The target was ribonuclease P protein component 2 from Candidatus Bathyarchaeota archaeon.

Target sequence: MRDKVRRRYFALKIDSNEKISQKEFMDAVWETILRLYGEYGASKMGLTLINYDADKGLAIIRATHTEIDKFRAAIAFITGMAAKPAAVRIITVSGTLKALHKKIGIKTH

Starting binder sequence: MTAKEAAKILNKYADKLGELYAAFFGSSDGKEKKKIEKQIRKNGRIAMKMLIKWLELEAKEAAEAKNQ

In silico complex, binder last:
């Protein structure tokens, strides 16, 4: 089947007792993905950080839809960021950013 | 077992781990945190076994697909 490459948008919550910067978060995401799936697997993810709010511990990442299961799994195995205890959970996933914002209640009215 | 079936089981455990971590960081009771840590370790071991199985099944299925 030759469908267009589709994207999915993930709303993620970072749980930690410490504030996690954007760089610390993305470094941990990529390090975990590389450890689990290698460079080839990582290259297929199509990850783009869309938004990051360190004060609220919220992130929005876009990924290639065929890789969503691998991305979900990688998120579950993150246990720390820059030696700070931290974990990430998926709040919701949507096919468009607009639908994602509506689901997570971001006040974009 | 197929790769798709393995991925579904893995996702179930991944979701459970996310819930457990949210409960861990949301708790102020050291005794409760220790109980949650035990559940995290138990579910994490299962999740890792399923991840390995899933990756093996994906590789096998990809190789079989090329063998047309």
């Amino acid at each position: 089947m030759r469908d267009k490459v589709r994207r999915r948008y993930f709303a993620l919550k970072i749980d930690s007792n410490e504030k996690i910067s954007q760089k610390e978060f993305m470094d941990a995401v990529w390090e975990t993905i590389l450890r689990l799936y290698g460079e080839y697997g990582a290259s297929k993810m199509g990850l783009t950080l869309i938004n990051y709010d360190a004060d609220k511990g919220l992130a929005i990442i876009r990924a290639t839809h065929t890789e969503i299961d691998k991305f979900r799994a990688a998120i579950a195995f993150i246990t720390g960021m820059a030696a700070k205890p931290a974990a990430v959970r998926i709040i919701t996933v949507s096919g468009t950013l607009k639908a994602l914002h509506k689901k997570i209640g971001i006040k974009t009215h | 077992m197929t790769a798709k079936e393995a991925a579904k089981i893995l996702n179930k455990y991944a979701d459970k781990l996310g819930e457990l971590y949210a409960a861990f960081f949301g708790s102020s009771d050291g005794k409760e945190k220790k109980k949650i840590e035990k559940q995290i370790r138990k579910n994490g071991r299962i999740a890792m076994k399923m991840l390995i199985k899933w990756l093996e099944l994906e590789a096998k299925e990809a190789a079989e697909a090329k063998n047309q």

All structures and binding outcomes here were predicted by computation, and none was measured.

## Variant 1: L10K/F25W

We began with a pair of replacements in the binder's first helix. L10 rested against the target's A73, and F25 against its D15, S16, P85 and A86.

Predicted recognition of the target was far poorer than for the starting design, which remained the running best. No reliable bound arrangement emerged. Lysine may have put a charge on a nonpolar surface, or tryptophan may have been too bulky, but we could not separate the two.

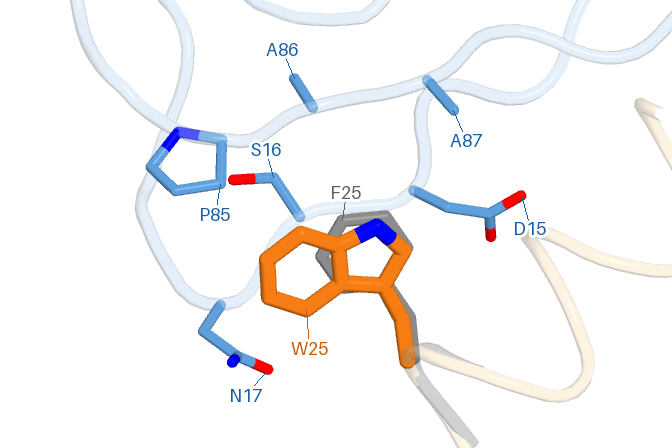
F25W, overlaid on the earlier design's pose near target D15, S16, P85 and A86, with the old side chain gray, the new one orange and target residues blue. In every panel, a dashed line is a polar contact in that particular model; some don't hold up in repeat predictions, and the text doesn't count them.

## Variant 2: W54R

On the binder's second helix, W54 lay against the target's D69 and K70.

The W54R variant was predicted to engage the target far less strongly than the running best did, and it had no dependable pose. Arginine could in principle pair with D69, but losing the aromatic surface and bringing a positive charge near K70 probably cost more.

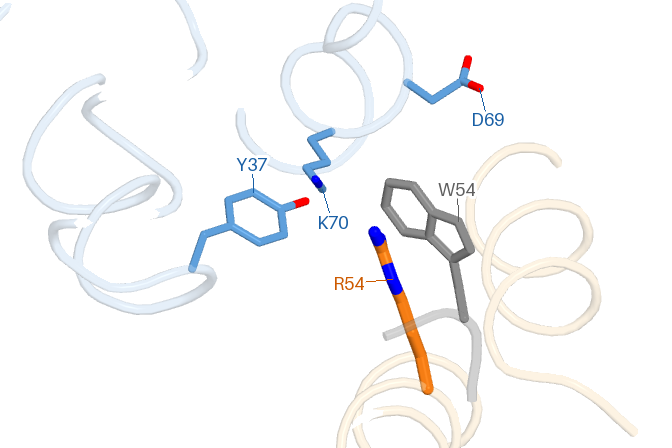
W54R beside target Y37, D69 and K70.

## Variant 3: A14L

Back on the first helix, the binder's A14 only grazed the target's A76.

With A14L, binding was expected to stay about level with the running best, so alanine remained. Leucine reached the target's R72, A73, A76 and F77, while the binder's L51 lost contact with F77. Packing gained in one place was perhaps paid for in another.

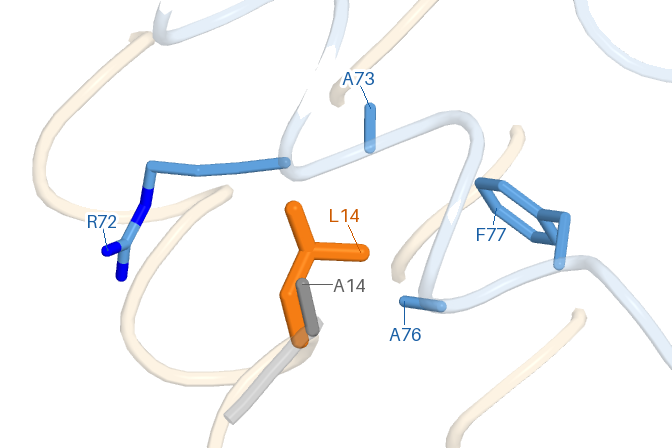
A14L among target R72, A73, A76 and F77.

## Variant 4: Y21L

The binder's Y21, also on the first helix, leaned on A87 in a target strand.

For the binder carrying Y21L, the modelled association was heavily disfavored relative to the running best, and its placement became uncertain. Leucine is hydrophobic too, but it probably lacked the reach and flat face of the tyrosine ring.

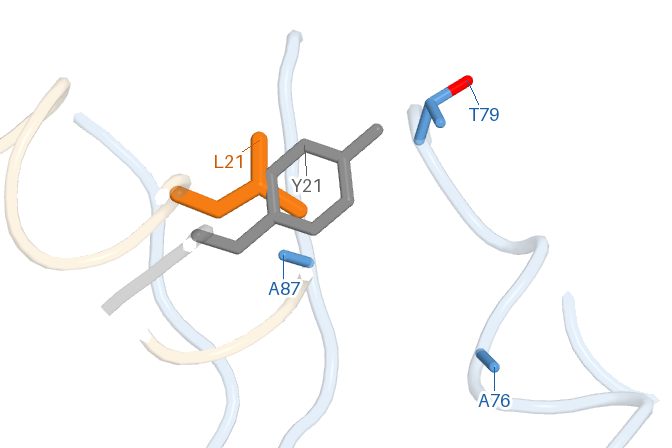
Y21L near target A76, T79 and A87.

## Variant 5: A22K

Next door, the binder's A22 touched R89 in a target strand.

In the predictions, A22K looked like a better binder, and it became the running best. Lysine still packed against R89, now with like charges close together. We would expect repulsion there, so the contacts did not readily explain the gain, although lysine's long hydrocarbon stem may have offered more packing surface.

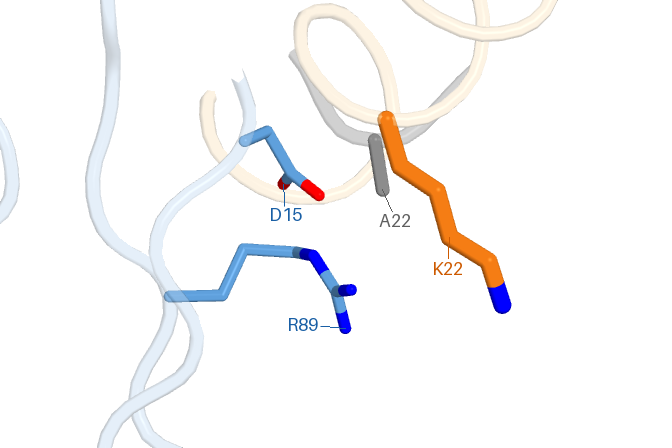
A22K with target D15 and R89.

## Variant 6: F25M

This replacement returned to the binder's F25, whose ring sat against the target's D15, S16, P85 and A86.

When F25M was applied, contact with the target was predicted to weaken sharply, with no convincing docked structure. Methionine kept the nonpolar character, so the loss suggested that this largely loop-lined patch needed the shape of a rigid ring.

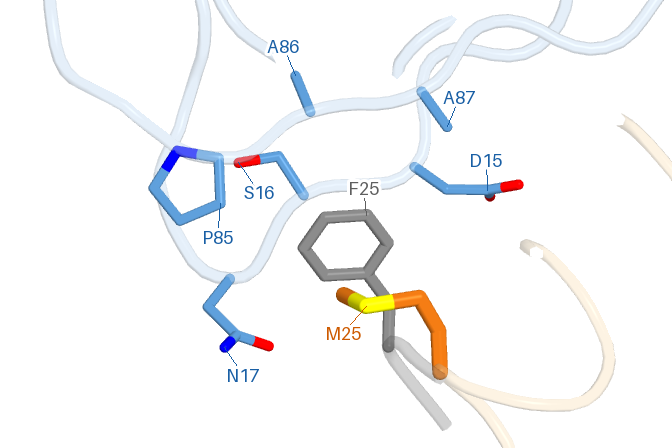
F25M beside target D15, S16, P85 and A86.

## Variant 7: G18D

The binder's G18, in the first helix, made only glancing contact with the target's R89.

In the G18D variant, computed recognition was poorer than for the running best. Aspartate packed against R89 but formed no salt bridge. It may have been partly buried without compensation, in a space that glycine had left free.

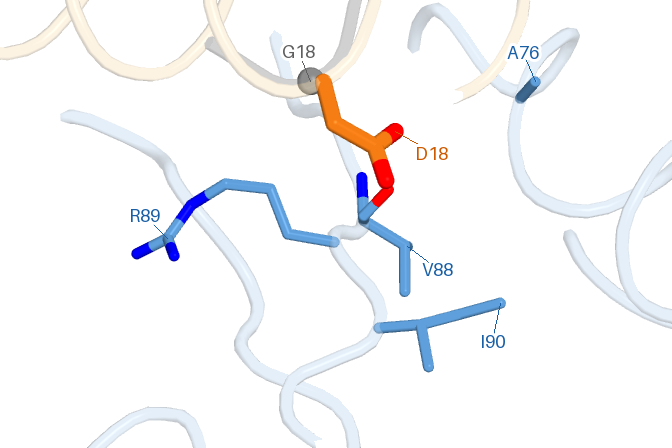
G18D near target A76, V88, R89 and I90.

## Variant 8: G18D/M48F

Here the same replacement of binder G18, at the edge of the target's R89, was combined with one at M48, a second-helix residue lying on the target's F77.

This variant was modelled as engaging the target less strongly than the running best did. D18 again met R89, and F48 kept the contact with F77. Since G18D alone had also lost ground, we could say only that the added ring did not rescue it.

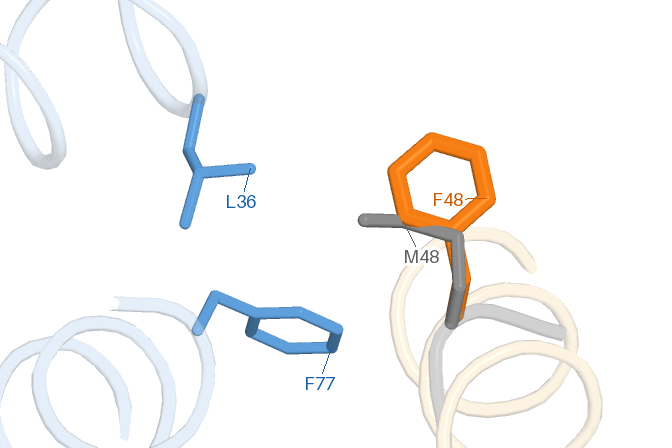
M48F next to target L36 and F77.

## Variant 9: E32K

The binder's E32, in the second helix, had no lasting contact with the target.

With this charge reversed, binding was expected to stay roughly level, and the running best was unchanged. Lysine found no steady partner either, presumably because the position lay outside the interface.

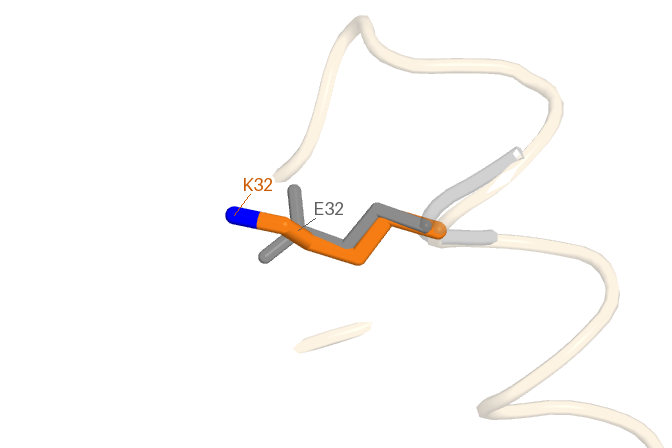
E32K, with no target residue close enough to be drawn.

## Variant 10: W54F

We came back to the binder's W54, which covered the target's D69 and K70.

For the binder carrying W54F, the predicted association was strongly favored, making it the running best. Phenylalanine packed on D69. Elsewhere, binder A7 reached target D69 and binder L55 reached target K70, while binder L51 let go of target F77. The smaller ring may have let the helices settle more closely while preserving the aromatic face that arginine had lacked.

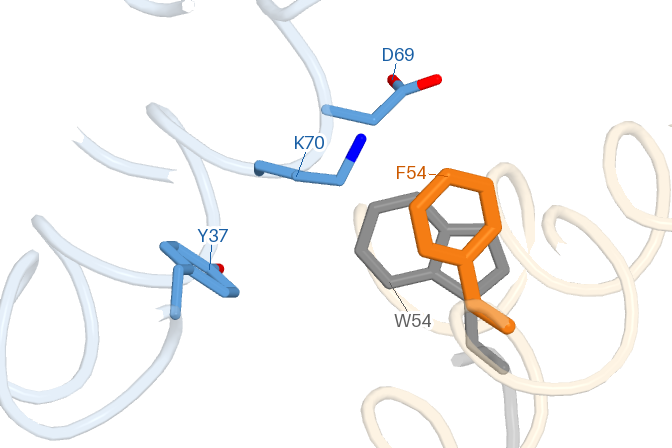
W54F beside target Y37, D69 and K70.

## Variant 11: N11L/F25Y

Both replacements fell in the binder's first helix. N11 hydrogen-bonded to the target's D69, and F25 lay against its D15, S16, P85 and A86.

The N11L/F25Y variant looked like a better binder by prediction and took over as the running best. L11 packed against the target's D69 and R72. Y25 kept to the target's D15, S16 and A86, and added a hydrogen bond to the A86 backbone.

The binder's own D15 gained a salt bridge to target R72, and its L51 regained target F77. Meanwhile, binder A7 and F54 left target D69, and binder L55 left target K70. Broader packing at position 11 and a hydroxyl anchoring the ring at 25 were both plausible contributors, but neither was tested alone.

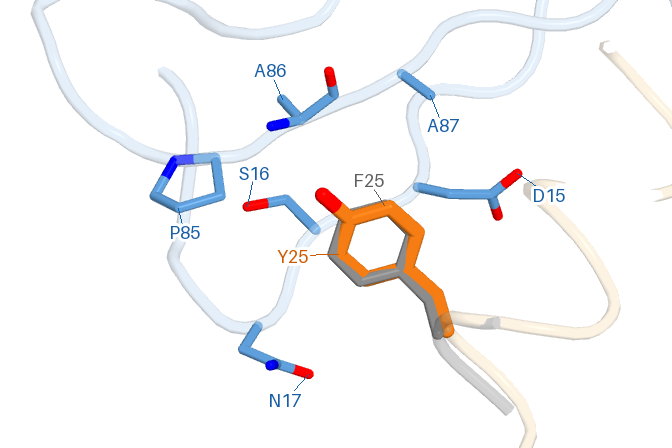
F25Y beside target D15, S16, P85 and A86.

## Variant 12: A14L

We met A14L again, in a binder whose A14 now brushed the target's R72, A73 and A76.

This time, contact with the target was predicted to weaken greatly relative to the running best. Leucine packed on R72 and A73, and binder Y25, M48 and L51 picked up target A87, L36 and A73, respectively. However, binder L10 lost target A73, binder L11 lost target D69, and the salt bridge from binder D15 to target R72 broke. Bulk that had been tolerated earlier apparently no longer fitted the rearranged interface.

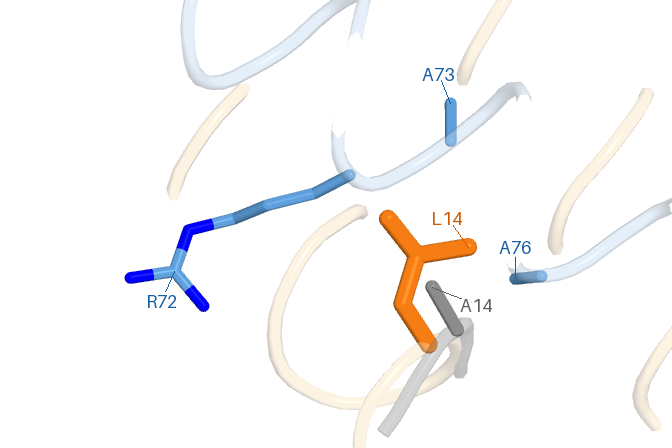
A14L near target R72, A73 and A76.

## Variant 13: L17Y

One turn along the first helix, the binder's L17 just skimmed the target's A76.

In the L17Y variant, modelled recognition was poorer than for the running best. Tyrosine packed against the target's A76 and F77, and binder A7 regained target D69. These added contacts did not explain the decline, and they showed that touching more of the target need not improve a design.

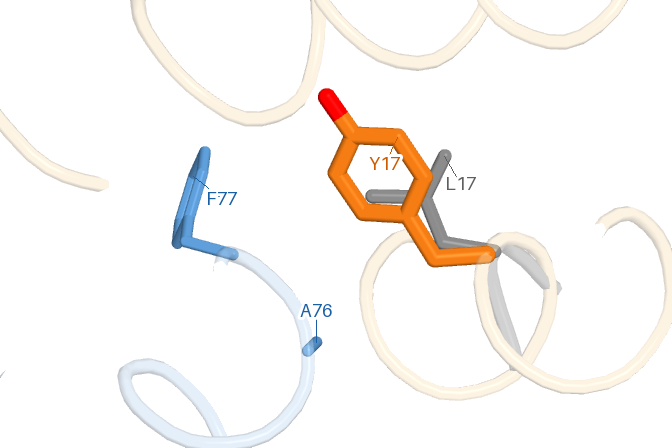
L17Y against target A76 and F77.

## Variant 14: L10F/L17Q

These replacements altered the binder's L10, seated on the target's A73, and L17, which lightly touched its A76.

The variant was predicted to engage the target far less strongly than the running best did, and no trustworthy complex formed. Phenylalanine might have crowded A73, or polar glutamine might have disturbed a nonpolar stretch. Either could have been responsible.

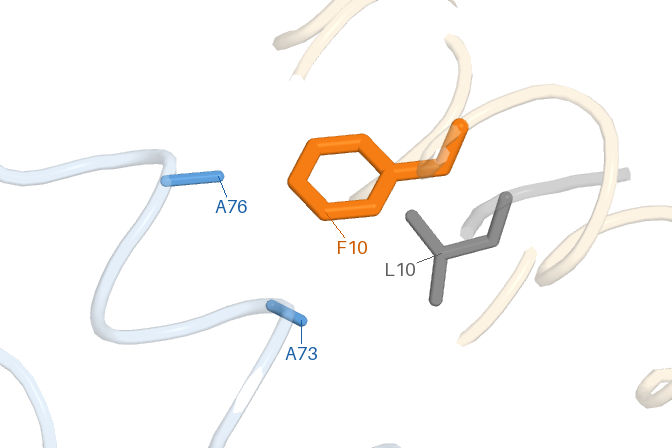
L10F near target A73 and A76.

## Variant 15: A14D/K22E

The binder's A14 sat at the fringe of the target's R72, A73 and A76, while K22 lay against the similarly charged R89.

With A14D/K22E, binding was expected to fall far below the running best, and the pose was unreliable. Acids near arginines sound attractive, but aspartate at 14 may have been buried against the target's alanines. The paired change left the effect of glutamate at 22 unresolved.

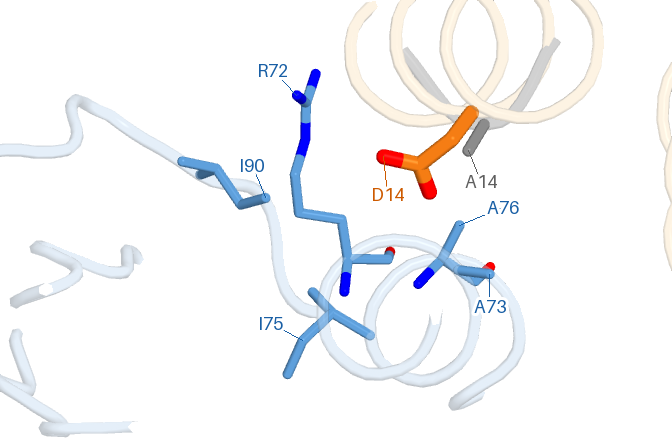
A14D, overlaid on the earlier design's pose near target R72, A73 and A76.

## Variant 16: L17Y/Y25D

The binder's L17 grazed the target's A76. Its Y25 packed on the target's D15, S16 and A86 and hydrogen-bonded to the A86 backbone.

For this variant, the computed association was strongly disfavored relative to the running best, with no well-defined placement. L17Y alone had cost less, which pointed to Y25D as an added burden. That replacement removed the ring and probably set a negative charge near the target's D15.

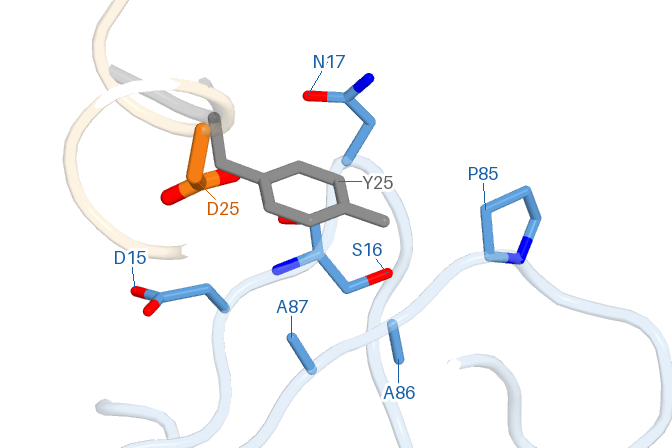
Y25D, overlaid on the earlier design's pose near target D15, S16 and A86.

## Variant 17: F54L

In the running best, the binder's F54 rested on the target's K70.

The F54L variant looked like a worse binder in the predictions and was set aside. Leucine held no steady target contact, and binder L51 lost target F77. A flat ring probably covered the stem of K70 better than a shorter, branched side chain could.

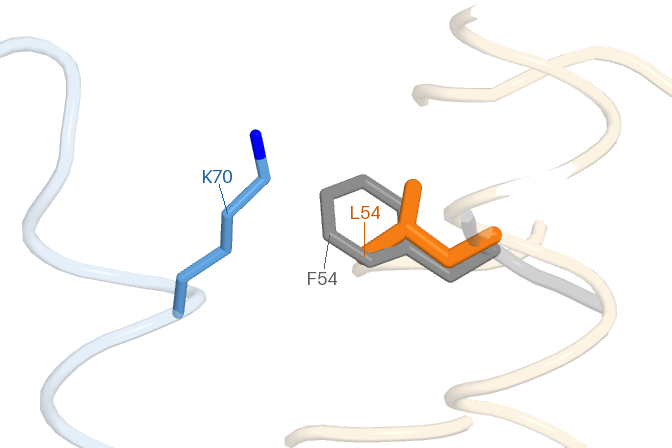
F54L beside target K70.

## What the predictions favored

The best design overall carried N11L/A22K/F25Y/W54F. It had a confidently modelled interface and was predicted to bind far better than the starting design.

Final binder sequence: MTAKEAAKILLKYADKLGELYKAFYGSSDGKEKKKIEKQIRKNGRIAMKMLIKFLELEAKEAAEAKNQ

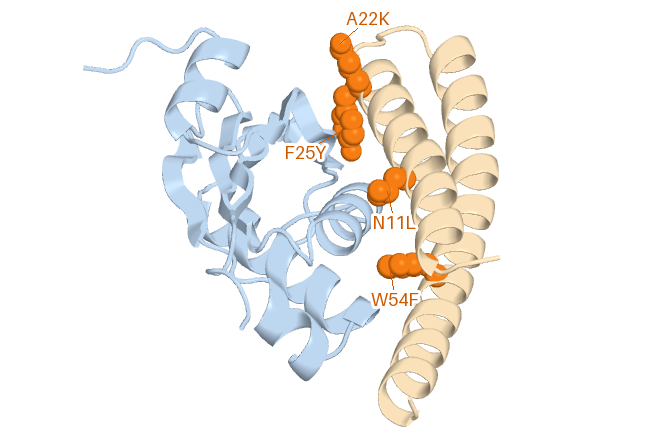
The whole final complex, with the target pale blue, the binder pale orange and side chains that differ from the start as orange spheres.

On the binder's first helix, the predictions favored aromatic rings at 21 and 25, with tyrosines meeting the target's A87 and its D15, S16 and A86. They also favored lysine over alanine at 22, despite the target's R89. Leucines at 10 and 11 covered the target's A73, D69 and R72, though their individual contributions were not isolated.

On the second helix, the preferred design used nonpolar A47, M48, L51 and L55 against the target's L36, Y37 and F77. At 54, phenylalanine did better than tryptophan, leucine or arginine. Salt bridges from binder D15 to target R72 and from binder E58 to target K70 accompanied this packing.

The predictions argued against giving up the rings at 21, 25 or 54, and against adding acids merely because a target arginine was near. They favored keeping positions 14 and 18 small and leaving leucine at 17, where larger side chains added contacts but no predicted gain in binding.